The binder, a nanobody, covered a surface of helices and loops on a rhodanese domain-containing protein from Echinacea, where arginines lay alongside hydrophobic and acidic side chains.

Target sequence: MSQMSGPQGNMSTSAEEEADPQNCYHDEMVKLVENGGALIIEVRRADEVEAAGMMKNACHIPMDELKEALGLPEDQLKEKYGLEKPKPDGSNVVFTCRSGRRSLIVLEMAKKEFGYTKARHYPGGWNSWVEKNNL

Starting nanobody: QVQLVESGGGLVQAGGSLRLSCAASGSFTYLLNMGWYRQAPGKQRDFLAVITFDGSINYADSVKGRFTISRDNAKNTAYLQMNSLKVEDTAVYYCAASFEVNDVPDYWGQGTQVTVSS

A model of the two together, with the target as the first chain:
Amino acid sequence: MSQMSGPQGNMSTSAEEEADPQNCYHDEMVKLVENGGALIIEVRRADEVEAAGMMKNACHIPMDELKEALGLPEDQLKEKYGLEKPKPDGSNVVFTCRSGRRSLIVLEMAKKEFGYTKARHYPGGWNSWVEKNNL
Amino acid sequence: QVQLVESGGGLVQAGGSLRLSCAASGSFTYLLNMGWYRQAPGKQRDFLAVITFDGSINYADSVKGRFTISRDNAKNTAYLQMNSLKVEDTAVYYCAASFEVNDVPDYWGQGTQVTVSS
């Protein structure tokens, strides 16, 4: 007999969440922000970023502008947003927003429309960043 | 860009009903949570109701049983059916939309006036 199910399984420890290839978890995000090596794309609205700030070394491309931005030629992307062109498979891209919902939406768009099949997002977002860094 | 356009406001007598509509257009509209707020002169903007993109609904206690939120996903339109209206329901009613529940809305409509007369 089928059962009415809620979410199957509990969210597990950090190690099992790190097994999800589309997620970039907090400890790795800290390293990427400090050392570089990824294109971190912040997709919150401009007013949110102005009020709360954003991660160092992230490029701000509000969600509403992102599809057009990712379609720009490399020199225009760099000039307008300061973003280097992503690798063709998106493996060096991490999206972030406030709580993970918007970054997941744009991750799916980027995979479908730009072939960024290895792009990731930070599921904790700015909320987790602030909390864990005592900001 | 997402745009929200409200309609259906107006003048109604106490005890009457109105149905407000909010049409969303733009990117990712099928993933929006859509809701209604209202603001009377000199008051804060109050939450009334939200319907998530996948159909979950929450109401403010002040309007439970009198107001019903619904959506038509094919039209990306949310509705607020307001019954048993009272003079205290007089306000500007705003459609709002967000990608996240329990978040400041990402988008606001221009508002539509509802005036309830005795």

All structures and outcomes described here were computed, and no affinity was measured. Each design was compared with the baseline, the best design up to that point. Residues are numbered sequentially along each chain, not by an antibody scheme.

## Design 1: CDR2

Changing binder phenylalanine 53 to histidine was predicted to leave an about equally good binder. Phe53 had rested against target Arg101, whereas His53 hydrogen-bonded to it, suggesting a roughly even exchange of interactions. The baseline kept phenylalanine.

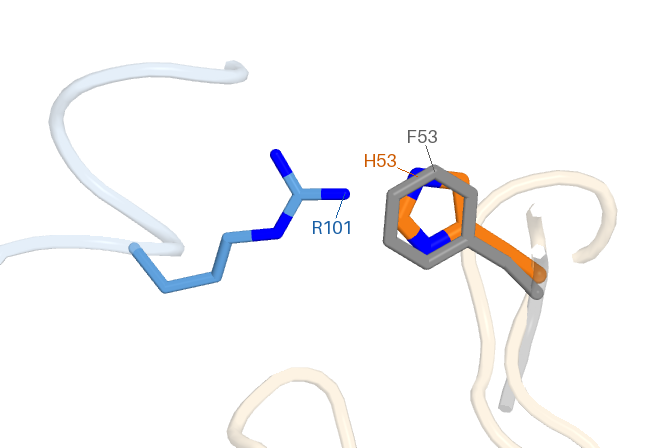
Phenylalanine 53 (gray) to histidine (orange), beside target Arg101 (blue). Here and below, any dashes link polar atoms that lie close in one sampled model; a bond that most other predictions lack is treated as absent in the text.

## Design 2: CDR3

The predicted effect of tyrosine 107 to leucine on binding was favorable. Tyr107 had touched and hydrogen-bonded to target Asp64, while Leu107 lay against target Arg45. The nanobody shifted, its Gln1 and Ser27 engaging target Asp64 and its Asp106 forming a salt bridge with target Arg98. The gain may have come from this rearrangement. This design became the baseline.

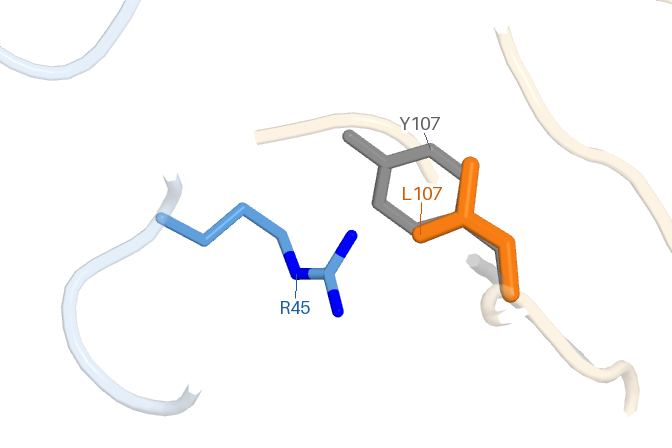
Tyrosine 107 to leucine near target Arg45, with the old binder superimposed on the new pose.

## Design 3: all three CDRs

Phenylalanine 28 to valine, methionine 34 to phenylalanine, asparagine 58 to serine and valine 101 to leucine were modeled together and appeared to impair binding severely. No reliable complex emerged, and the set was dropped. Of these binder residues, only Phe28 had made steady contact, with target Met63, Ile105 and Met109. Valine may have been too small for that hydrophobic patch, although its effect was not isolated.

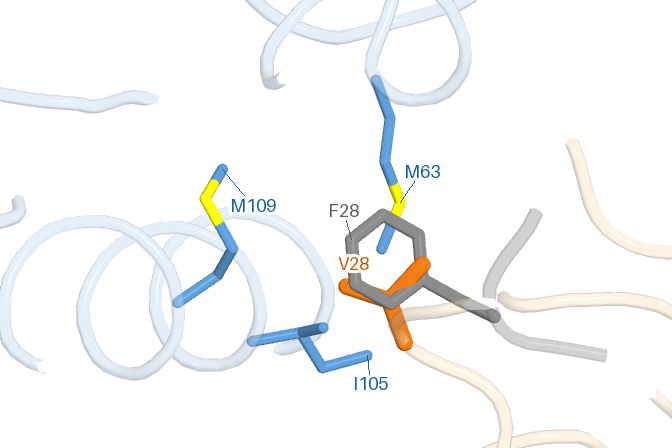
Phenylalanine 28 to valine, with target Met63, Ile105 and Met109.

## Design 4: CDR3

With valine 101 to tyrosine and asparagine 102 to aspartate, predicted affinity was far below the baseline's. Neither original residue had steadily touched the target, and the variant's placement was uncertain, so contacts did not explain the loss. The baseline stood.

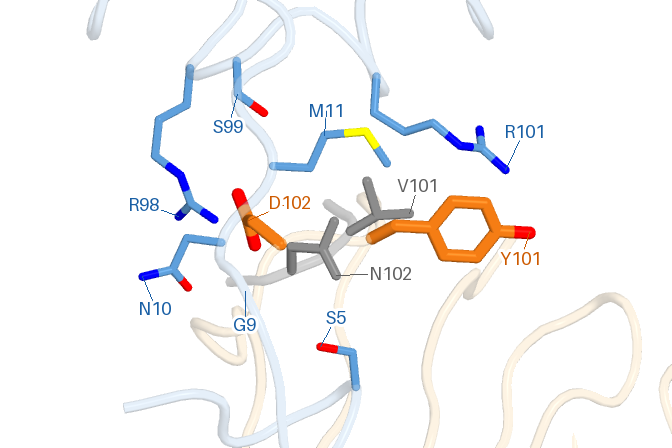
Valine 101 to tyrosine and asparagine 102 to aspartate, overlaid on the earlier pose near target Arg98, Ser99 and Arg101.

## Design 5: all three CDRs

Asparagine 33 to phenylalanine, phenylalanine 53 to tryptophan, alanine 97 to tyrosine and proline 105 to leucine left a much weaker predicted binder, which was discarded. Among these, only binder Phe53 had held a steady contact, with target Arg101. The added bulk may have disturbed the loops, but no dependable structure was available to show it.

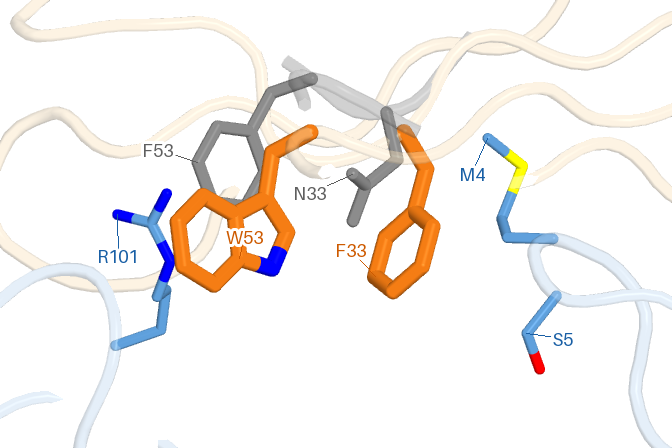
Phenylalanine 53 to tryptophan and asparagine 33 to phenylalanine, overlaid on the earlier pose near target Met4, Ser5 and Arg101.

## Design 6: all three CDRs

The computed effect of serine 27 to asparagine, tyrosine 59 to glycine and phenylalanine 99 to tyrosine was strongly detrimental, and none was kept. Binder Ser27 had contacted target Asp64, and binder Phe99 had met target Met63 and Arg102. The variant could not be placed reliably. Although Tyr59 had no steady target contact, glycine there might have loosened the nanobody's fold.

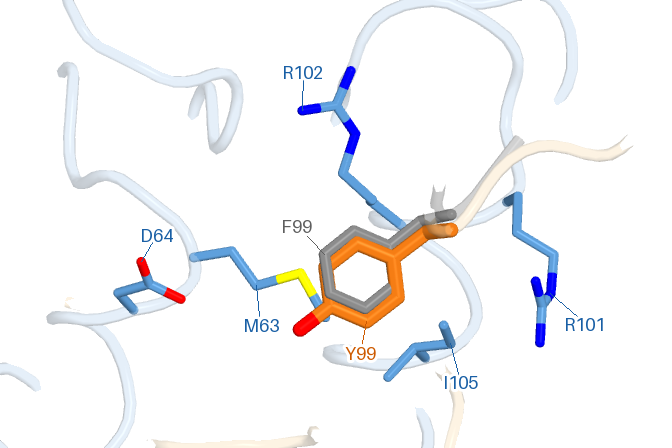
Phenylalanine 99 to tyrosine, with target Met63, Arg102 and Ile105.

## Design 7: all three CDRs

When modeled, serine 27 to alanine, leucine 31 to phenylalanine, phenylalanine 53 to tryptophan and phenylalanine 99 to tyrosine appeared to impair binding greatly. The aromatic replacements retained their partners, and Tyr99 also reached target Ile105. However, the nanobody shifted: its Ala27 and Gln1 lost contacts with target Asp64, its Asp106 with target Arg98, and its Leu107 with target Arg45. These losses plausibly outweighed a new salt bridge from binder Glu100 to target Arg98. The baseline was unchanged.

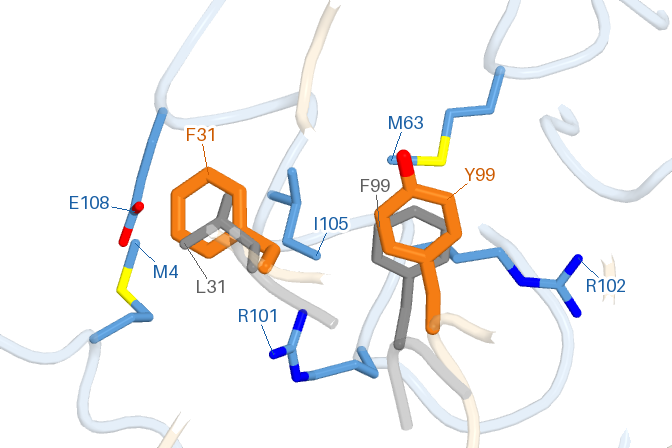
Phenylalanine 99 to tyrosine and leucine 31 to phenylalanine, with target Met63, Arg101, Arg102 and Ile105.

## Design 8: CDR1

After serine 27 to arginine and leucine 31 to valine, expected affinity was far lower, and the pair was dropped. Ser27 had touched target Asp64, and Leu31 target Ile105. Arginine may have been too large despite its complementary charge, or valine too short, but the modeled complex was too uncertain to tell.

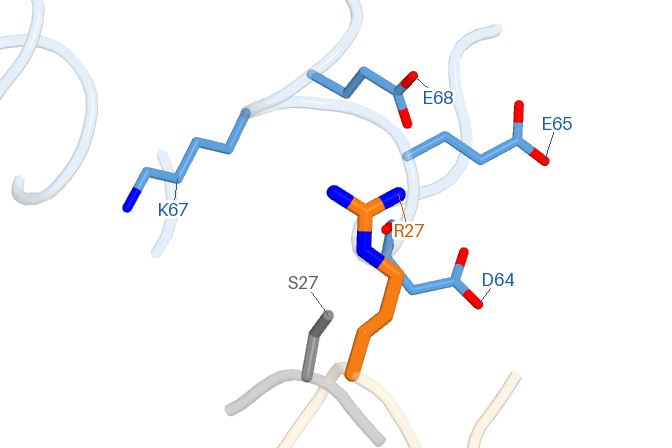
Serine 27 to arginine, overlaid on the earlier pose near target Asp64, Glu65, Lys67 and Glu68.

## Design 9: CDR3

Phenylalanine 99 to leucine and aspartate 106 to glycine were predicted to leave a far weaker binder. It had no well-defined placement and was not retained. The replacements removed both the ring lying against target Met63 and Arg102 and the carboxylate paired with target Arg45 and Arg98. Either loss could have been responsible.

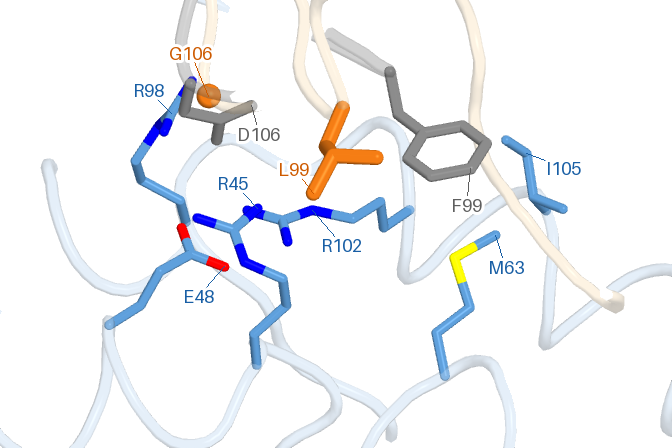
Aspartate 106 to glycine and phenylalanine 99 to leucine, overlaid on the earlier pose near target Arg45, Met63, Arg98 and Arg102.

## Design 10: CDR3

The effect of proline 105 to arginine on predicted binding was highly detrimental, so proline stayed. Pro105 had made no steady target contact, and the variant gave no trustworthy complex. Proline may have held CDR3 in shape, or the arginine-rich surface may have repelled the added positive charge.

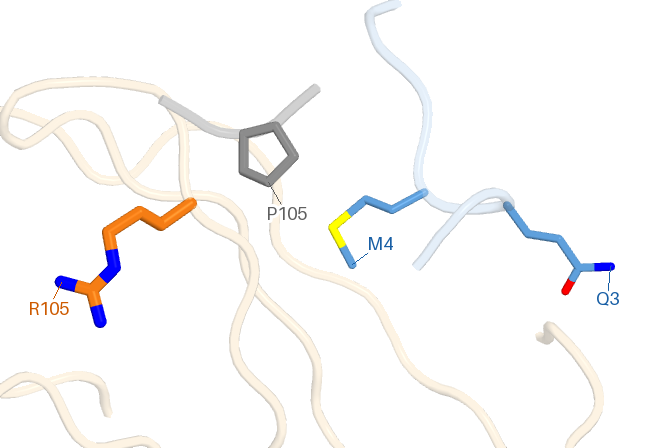
Proline 105 to arginine, with target Gln3 and Met4.

## Design 11: all three CDRs

Modeling asparagine 33 to phenylalanine, valine 50 to isoleucine and phenylalanine 99 to glutamine suggested sharply impaired binding, and the set was rejected. Only Phe99 had consistently engaged the target, at Met63 and Arg102. Polar glutamine may have substituted poorly for its ring, but the binding geometry was unresolved and the other replacements could have contributed.

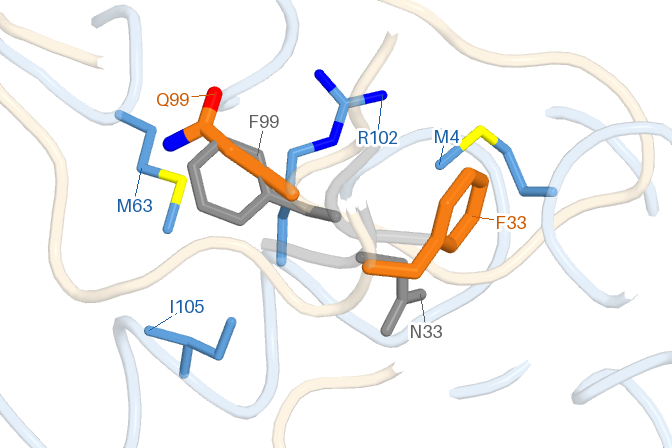
Phenylalanine 99 to glutamine and asparagine 33 to phenylalanine, overlaid on the earlier pose near target Met63, Arg102 and Ile105.

## Design 12: CDR1 and CDR3

With leucine 31 to phenylalanine and glutamate 100 to aspartate, computed affinity was higher than the baseline's. The nanobody shifted, with Phe31 lying against target Ile105 as leucine had. The shorter Asp100 kept the hydrogen bond to target Ser99 but formed its salt bridge with target Arg98 instead of Arg102. A broader hydrophobic contact or a better-placed charge could explain the gain. Both replacements were carried forward.

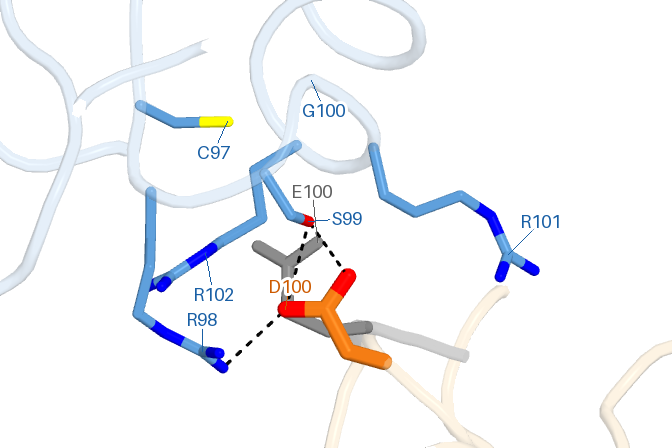
Glutamate 100 to aspartate, with target Arg98, Ser99 and Arg102.

## Design 13: CDR1

Phenylalanine 31 to tryptophan left a weaker predicted binder. Trp31 still met target Ile105, and binder Asp100 gained contact with target Arg101, but binder Ser27 and Asp106 lost their packing against target Asp64 and Arg45, respectively. The larger ring possibly disturbed the fit elsewhere. Phe31 was retained.

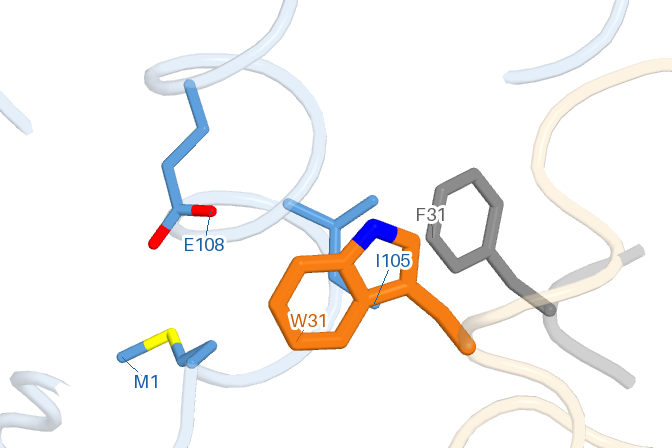
Phenylalanine 31 to tryptophan, with target Met1, Ile105 and Glu108.

## Design 14: CDR3

The modeled effect of valine 101 to tyrosine, asparagine 102 to aspartate and aspartate 103 to phenylalanine on binding was favorable. Unlike valine, Tyr101 settled against target Ser99, Gly100 and Arg101. Binder Asp102 took over the salt bridge to target Arg98 from position 103, where phenylalanine made no steady contact. This became the baseline.

The first two replacements had fared very poorly in design 4. Removing the neighboring Asp103 may have relieved charge crowding, although the baseline had also changed at positions 31 and 100.

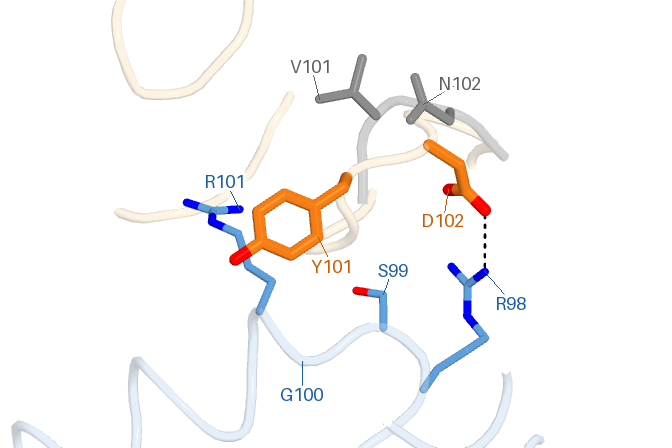
Valine 101 to tyrosine and asparagine 102 to aspartate near target Arg98, Ser99, Gly100 and Arg101, with the old binder superimposed on the new pose.

## Design 15: CDR1 and CDR3

Threonine 29 to isoleucine, tyrosine 30 to asparagine, phenylalanine 99 to tyrosine and leucine 107 to tyrosine appeared in the model to enhance binding, and all were kept. Tyr99 held target Met63 and Arg102 and added Ile105, while losing a backbone hydrogen bond to target Arg101. The restored Tyr107 hydrogen-bonded to target Asp64. Binder Gln1 and Ser27 lost their contacts with that aspartate, and Gln1 also left target Arg45. Positions 29 and 30 made no steady contact before or after. No replacement could be credited alone, and the earlier results at positions 99 and 107 suggested that context mattered.

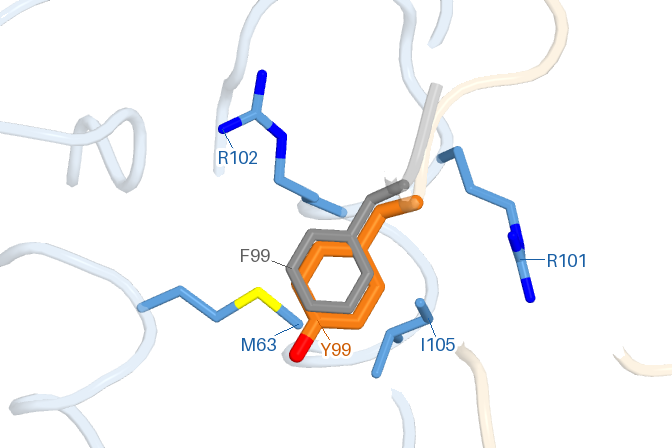
Phenylalanine 99 to tyrosine, with target Met63, Arg101, Arg102 and Ile105.

## What the predictions favored

Design 15 was the best overall, with a confidently modeled interface and far better predicted binding than the starting nanobody.

Final sequence: QVQLVESGGGLVQAGGSLRLSCAASGSFINFLNMGWYRQAPGKQRDFLAVITFDGSINYADSVKGRFTISRDNAKNTAYLQMNSLKVEDTAVYYCAASYDYDFVPDYWGQGTQVTVSS

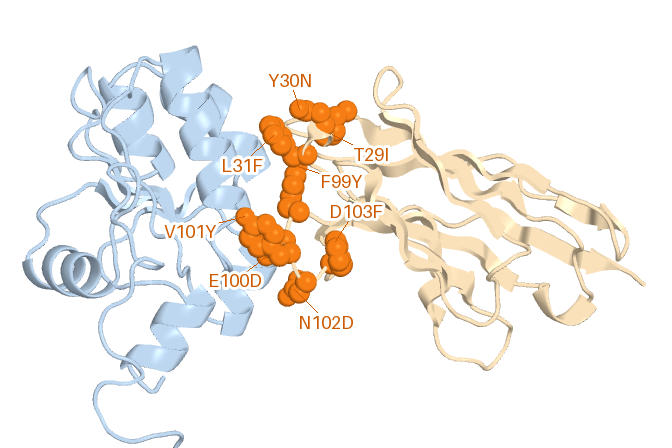
The final complex, with the target pale blue, the binder pale orange and side chains differing from the start as orange spheres.

The predictions favored aromatic side chains over the target's hydrophobic patch: binder Phe28 on target Met63, Ile105 and Met109, with binder Phe31 and Tyr99 also covering Ile105. Binder Phe53 and Tyr101 lay against target Arg101, and histidine served about equally at position 53.

They also favored an acidic CDR3. In the final model, binder Asp100 paired with target Arg98 and Arg102, binder Asp102 with target Arg98, and binder Asp106 with target Arg45 and Arg102, despite nearby target Glu48. Binder Tyr107 supplied a hydrogen bond to target Asp64, though leucine had been preferred there earlier.

The clearest things to avoid in the binder were tryptophan at position 31 and arginine in place of Pro105, each tested alone. Shrinking Phe28, removing the ring at position 99 and removing the charge of Asp106 were also disfavored, but only on the evidence of combined replacements.